Researcher: Which surface does this nanobody cover on its target, an NLPC/P60 domain endopeptidase from unclassified Caudoviricetes?

Target: MIIPYHREKFNCAHYAVGRINEIYGANITIEDGQEWQSSFLPYMRKHFKPIKTPIDNCLVVMTNSSGGLHLGIYDRRHVAHNYSERTGGGSVIMSDMGTIRALYKRVRFYAYSKTV

Starting nanobody: QVQLQESGGGLVQAGGSLRLSCTTSGFTRSIALMSWFRQAPGEEREFVGAIITISGSTDYADSVKGRFTISRDNAKNTFYLQMNSLKTEDTAVYYCAAITWSSLYRLTDREFQYWGQGTQVTVSS

Folding the sequences together gives this model.
């Protein structure tokens, strides 16, 4: 069986960080589980700038009603993200911005700042 | 030019071990998943196992779980399938297949972007 979504092994942060590494040549690593916030959020603060209008390949940070964070990558008015279903399944999907804004309390965009 | 090249196949006696290699080259986008598949004569291609590159986590078909292990050597751009306790039922052509992060939303067995040519593994009794 192919691994489409896994809360510990292949979650939204694994997908988002994998895409960032692919797009920008970064070398961020992520351990299994929910520990990604302790390693990724400080990196994000150093290497990303908030932007008001999304651009292709920017980071999308989504906040649910409970304050939890969900990550994705913007692409042509969609967000690519590894989305968890309530039944424990899920997969990488492309969701339009209307759907994203309806599902999440807050949606913010961040552009990667490549250092020379 | 993107390429996957399997190697390490051959003839081995039941109970033996064999290590397959999948060497990657020419990728301009990062591999998200690398999977091993196999196909015996007259059978459908079947999933063997996969590795998620960013974390190193793996998953396996029940028929090989505990006997086969996937690993990666980033420095050599190579993925491995270590096959232990081989059975005659493991006889097949083994393929490696890869999908990039940018194409993951299309992930199915039929939607893997890149495939190797295959390497024959024959397990004799």
């Amino acid at each position: 069986m192919i691994i489409p979504y896994h809360r510990e092994k292949f979650n939204c942060a694994h997908y988002a960080v994998g895409r960032i590494n692919e797009i920008y040549g970064a070398n961020i690593t992520i351990e299994d589980g929910q520990e990604w916030q302790s390693s990724f959020l400080p990196y994000m603060r150093k290497h990303f700038k908030p932007i008001k209008t999304p651009i292709d390949n920017c980071l999308v940070v989504m906040t649910n009603s409970s304050g939890g964070l969900h990550l994705g990558i913007y692409d042509r008015r969609h967000v690519a993200h590894n989305y968890s279903e309530r039944t424990g399944g899920g997969s990488v999907i492309m969701s339009d911005m209307g759907t994203i804004r309806a599902l999440y309390k807050r949606v913010r965009f961040y552009a990667y700042s490549k250092t020379v | 030019q993107v390429q996957l090249q399997e190697s390490g196949g051959g003839l081995v006696q039941a109970g033996g071990s064999l290590r397959l290699s999948c060497t990657t080259s020419g990728f301009t986008r990062s591999i998200a998943l690398m999977s091993w598949f196999r196909q015996a004569p007259g059978e459908e291609r079947e999933f063997v196992g996969a590795i998620i590159t960013i974390s190193g986590s793996t998953d396996y078909a029940d028929s090989v779980k505990g006997r086969f292990t996937i690993s990666r050597d980033n420095a050599k751009n190579t993925f491995y399938l270590q096959m232990n306790s081989l059975k005659t039922e493991d006889t097949a052509v083994y393929y490696c297949a890869a999908i990039t992060w940018s194409s993951l939303y299309r992930l199915t067995d039929r939607e893997f972007q890149y495939w190797g040519q295959g390497t024959q593994v024959t397990v004799s009794s």

Modeller: It covers a helical face from target H14 to E22, loop residues including I3, K9 and F10, and a strand carrying V92 and M94. Numbering runs sequentially along each chain, with no antibody scheme. All structures and outcomes here are computed, not measured.

Researcher: I'm worried F27Y with Y105W might wreck binding. Should I be?

Modeller: No, predicted binding improves, and this becomes the working design. In CDR1, F27 has no steady partner, whereas Y27 rests against target E22 and hydrogen-bonds to its backbone. In CDR3, the broader W105 adds target I93 to V92 and M94. Either mutation could be responsible.

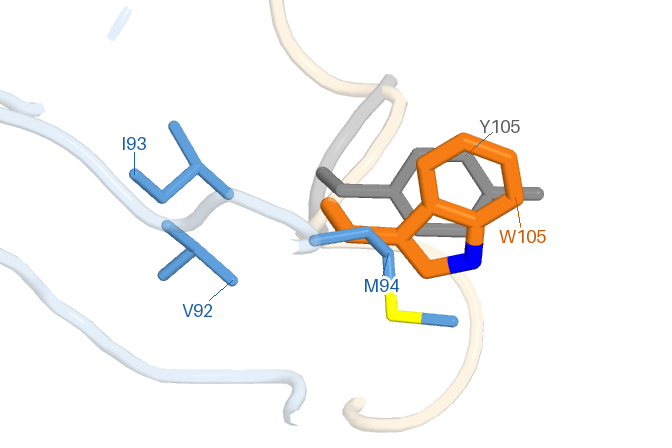
Y105W beside target V92, I93 and M94, with the old side chain gray, the new orange and the target blue. Only one of the repeated predictions is pictured each time, with dashes for its possible hydrogen bonds; the description keeps to bonds found in a majority of the models.

Researcher: Explain what R29V, S30R, W101S and T108W do.

Modeller: They severely impair predicted binding, leaving no reliable pose. Binder W101 in CDR3 spans target F10 and the helical face, which tiny serine could hardly cover. That is a plausible cause, though the other mutations may contribute.

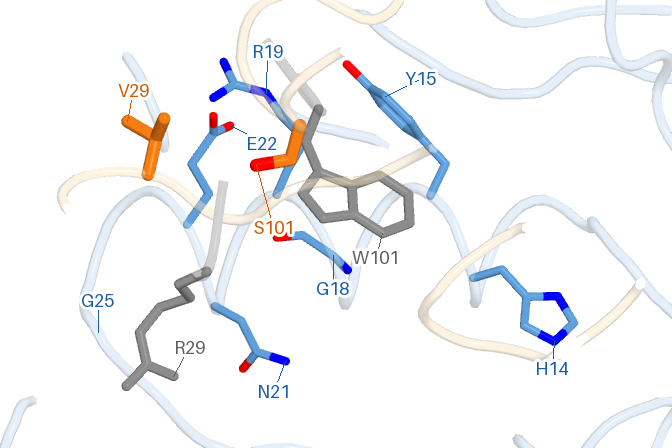
W101S and R29V laid onto the earlier pose, near target H14, Y15, N21 and E22.

Researcher: Rate I52F, I99L, W105Q and L107P for affinity.

Modeller: Positive, by prediction, and all four join the working design. F52 in CDR2 adds target K9 to I3 and F10, while L99 in CDR3 newly reaches target I3. Q105 trades the V92 strand for target A80 and a hydrogen bond to Y15. Together these gains seem to outweigh P107 letting go of target I2.

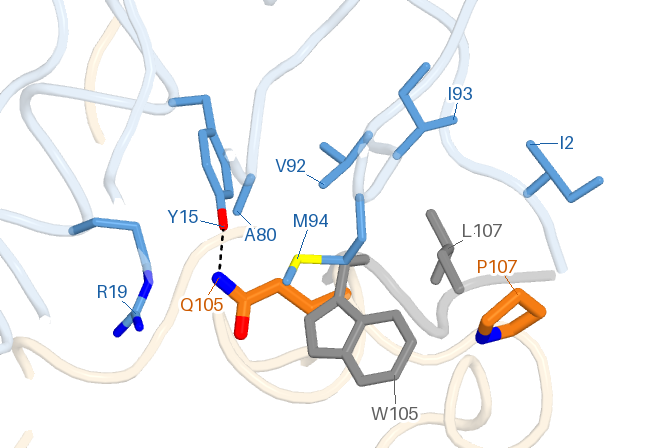
W105Q and L107P with target I2, Y15, A80 and V92.

Researcher: Should I worry about S30T, I54F, D59G and R110K?

Modeller: Yes, binding is predicted to worsen sharply. In CDR2, G59 cannot keep aspartate's salt bridge to target K9, and F54 loses target G18, perhaps because a ring fits the helix less snugly. T30 gains a hydrogen bond to target E22, apparently too little to compensate.

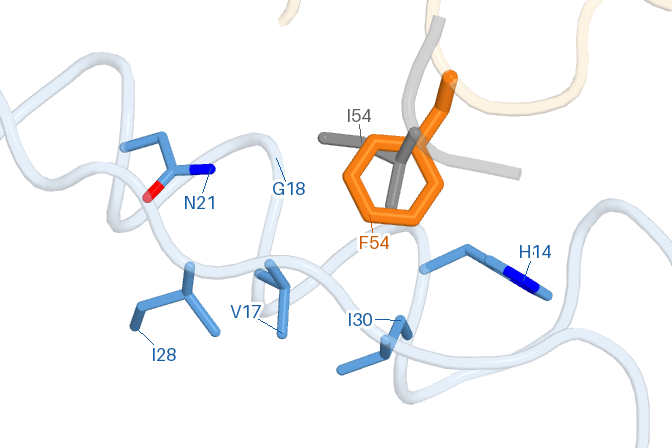
I54F with target H14, V17, G18 and I30.

Researcher: What do R29V and S57M do?

Modeller: They greatly weaken modelled binding, and no dependable pose emerges. Binder R29 hydrogen-bonds to target N27 and the backbone of G25 and A26, which valine's side chain cannot do. Methionine may also crowd target K9, where the small S57 sits.

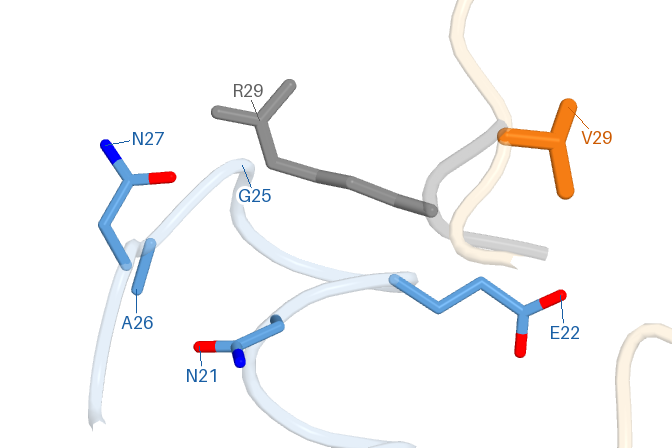
R29V laid onto the earlier pose, near target N21, G25, A26 and N27.

Researcher: Is L33F with Q105W positive, negative or null?

Modeller: Strongly negative, the predictions say. Position 33 in CDR1 touches target I3 either way, but W105 gives up target Y15 and A80 for M94. Binder F52, I54 and S55 also lose contacts, suggesting that the added bulk unsettles CDR2.

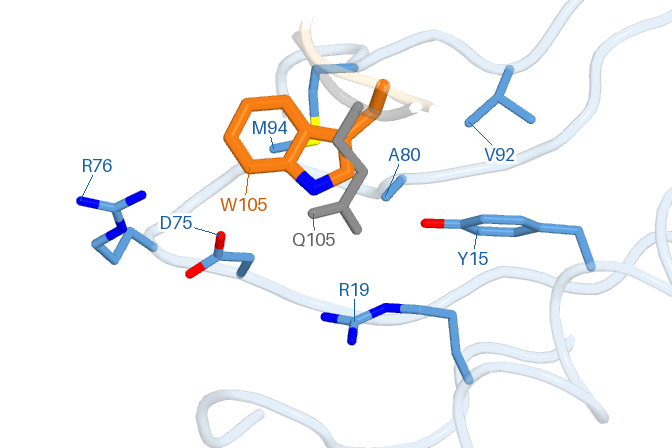
Q105W with target Y15, A80 and M94.

Researcher: Could I54Q and S55K spoil binding?

Modeller: Yes, predicted binding falls steeply, with no trustworthy pose. Binder I54 nestles against target H14, V17, G18 and I30, a largely nonpolar patch that probably suits glutamine poorly. S55 hydrogen-bonds to the backbone of target K9, and lysine there would bring like charges together.

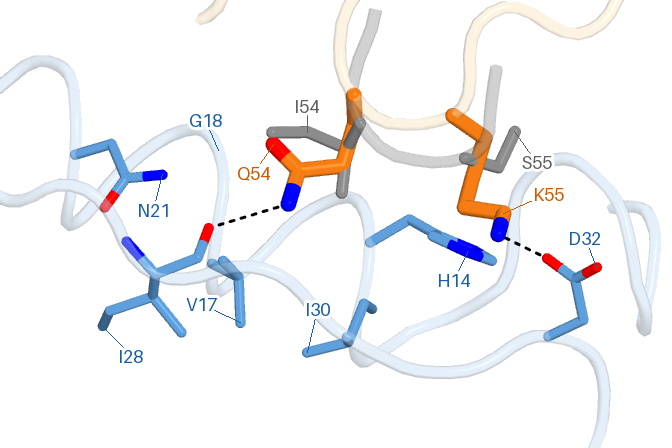
I54Q and S55K with target H14, V17, I30 and D32.

Researcher: Explain the effect of Q105Y with R110E.

Modeller: Binding is expected to suffer badly. Y105 gains target V92 and M94 but loses the hydrogen bond to Y15. Further along CDR3, R110 touches target I2 and bonds to the V92 backbone, whereas glutamate, whose side chain cannot donate that bond, finds no lasting partner.

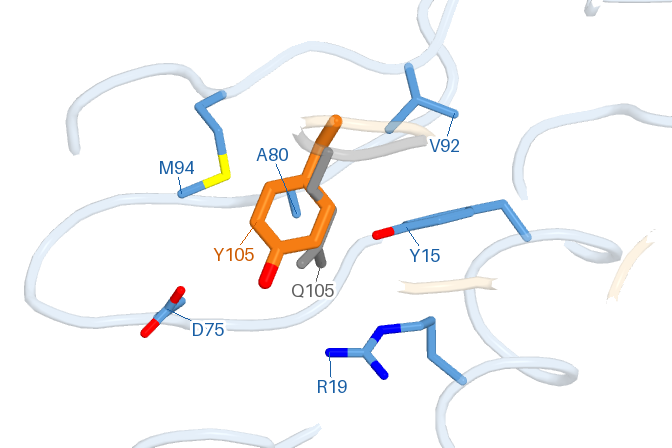
Q105Y with target Y15, A80, V92 and M94.

Researcher: How would you rate S55N with F112N?

Modeller: Negative for predicted affinity. N55 keeps the bond to target K9 and adds one to D32, but leaves H14. In CDR3, N112 loses phenylalanine's nonpolar contact with target M1. Binder D59 also loses its salt bridge, so the cause may be shared.

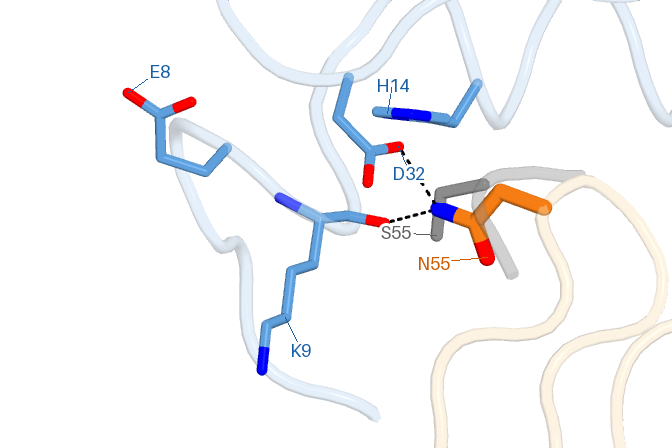
S55N with target E8, K9, H14 and D32.

Researcher: I'm uneasy about R29N with S57G. Should I be?

Modeller: No, modelled binding improves, and both enter the working design. The compact amide N29 keeps a hydrogen bond to the target backbone at A26 and adds one at N21, while dropping G25 and N27. G57 only grazes target K9, and binder D59's salt bridge disappears, so the contacts do not readily explain the gain.

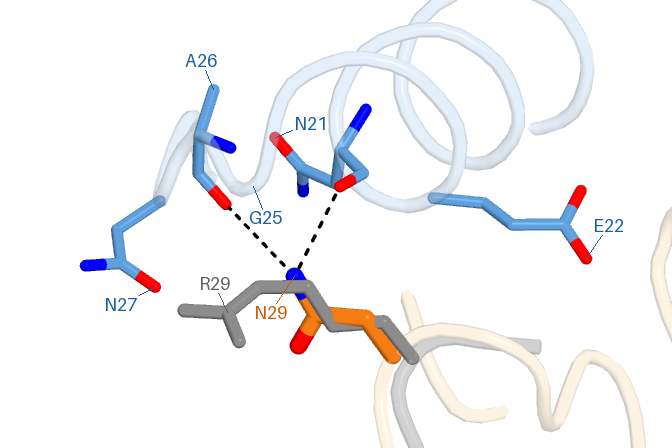
R29N with target N21, G25, A26 and N27.

Researcher: What happens with F52D and I54V?

Modeller: Predicted binding is much poorer, and the nanobody docks differently. Both positions leave their original patches for the area around target Y83. Putting a charge beside target I3 and F10 while trimming binder I54 probably undermines the hydrophobic grip of CDR2.

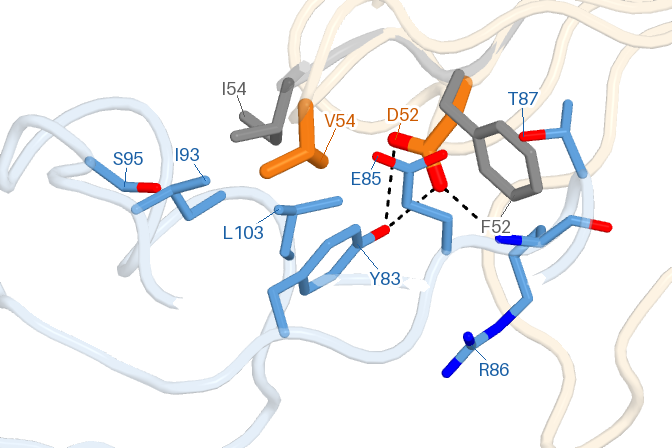
F52D and I54V near target Y83, E85, R86 and L103, with the old binder laid onto the new pose.

Researcher: Rate N29H with Q105V.

Modeller: Null, most likely: computed binding is about the same, so the working design stands. H29 still bonds to the backbone of target A26. V105 exchanges hydrogen bonds with target Y15 and R19 for nonpolar contact with V92 and M94, possibly an even trade.

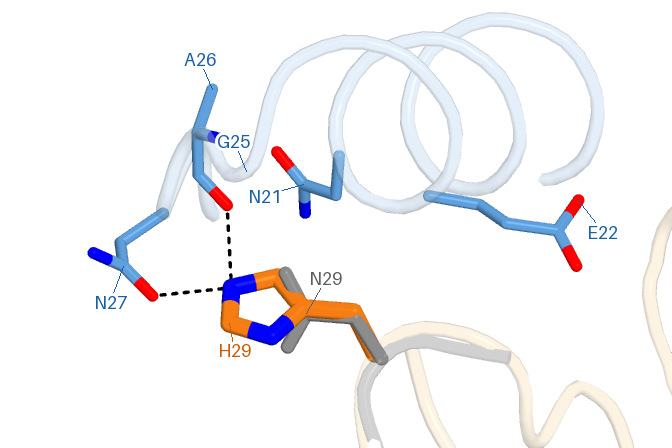
N29H with target N21, G25, A26 and N27.

Researcher: Are L99W and W101P cause for concern?

Modeller: Yes, binding is predicted to be far worse, without a convincing pose. Proline removes W101's broad cover of the target helix and constrains the CDR3 backbone. Tryptophan at 99 may also be too large for leucine's place against target I3.

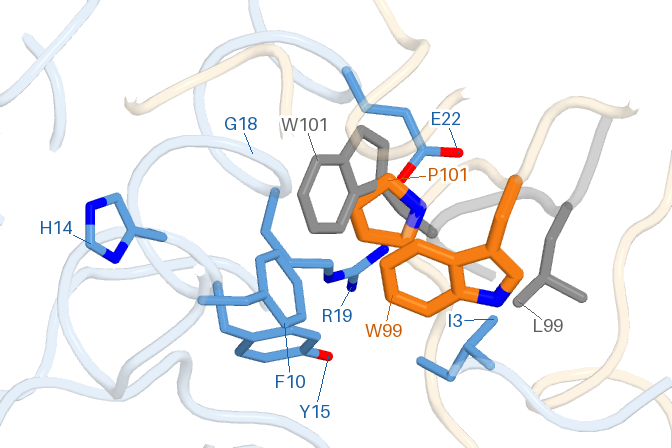
W101P and L99W with target I3, F10, Y15 and E22.

Researcher: Explain what F52Y, S55D, L104A and Q105H do.

Modeller: They heavily impair predicted binding, and the pose becomes uncertain. L104 in CDR3 lies among target I3, F10, Y15 and V92, so alanine would probably leave a hydrophobic gap. The hydrogen bonds of binder S55 and Q105 are also at risk, and this round cannot separate the causes.

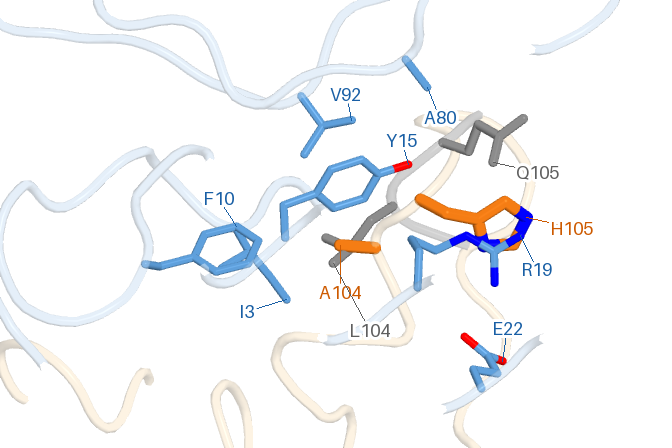
Q105H and L104A with target I3, F10, Y15, R19 and V92.

Researcher: Positive, negative or null for Y27F, F52I, W101Y and Q105Y?

Modeller: Negative by a wide predicted margin. F27, lacking the hydroxyl, loses target E22, and the smaller Y101 no longer reaches target F10 or H14. I52 keeps the same partners, while Y105 swaps a hydrogen bond with target Y15 for one with D75. The losses at 27 and 101 look the likeliest causes.

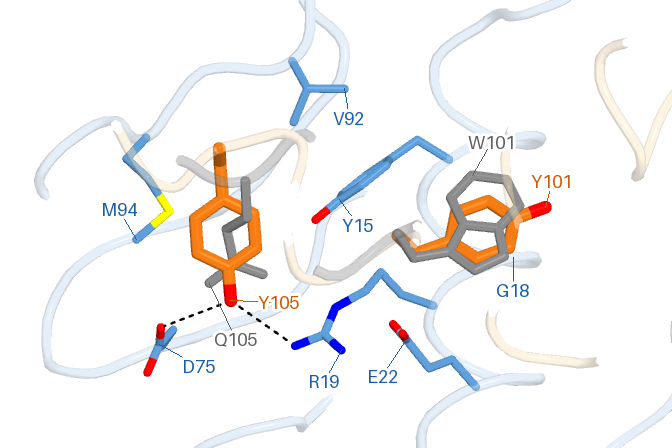
W101Y and Q105Y with target Y15, R19, E22, D75 and M94.

Researcher: Which design comes out best overall?

Modeller: The working design carrying F27Y, R29N, I52F, S57G, I99L, Y105Q and L107P. It is predicted to bind far better than the start, with moderate confidence in its interface.

Final nanobody: QVQLQESGGGLVQAGGSLRLSCTTSGYTNSIALMSWFRQAPGEEREFVGAIFTISGGTDYADSVKGRFTISRDNAKNTFYLQMNSLKTEDTAVYYCAALTWSSLQRPTDREFQYWGQGTQVTVSS

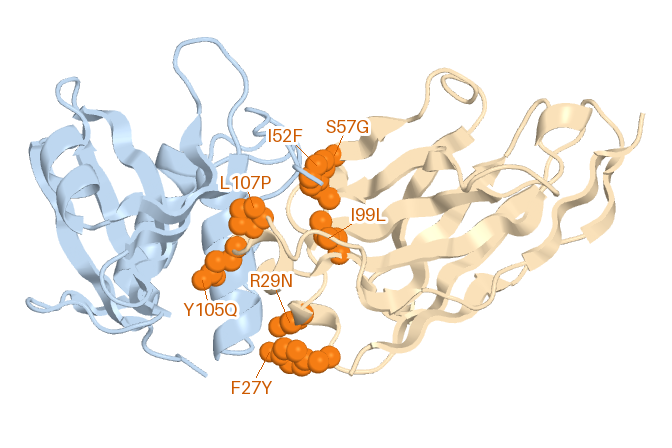
The whole final complex, target pale blue and binder pale orange, with side chains that differ from the start as orange spheres.

Researcher: So what does this target want from a binder?

Modeller: The mutations come in groups, so individual preferences are inferred. The predictions favor a hydrophobic center: tryptophan at binder 101 across the helix, leucines at 99 and 104 and phenylalanine at 52 around target I3, and isoleucine at 54 against target V17.

Around it, they favor hydrogen-bond donors that reach the target's backbone: binder Y27, N29, S55 and R110. Position 29 also accepts histidine, and 105 takes glutamine or valine. Once Q105 is in place, every variant with an aromatic there fares much worse, though always alongside other mutations. The predictions likewise argue against shrinking 101 or 104, placing valine at 29, reversing the charge at 110, or bringing charged or strongly polar side chains to 52 and 54.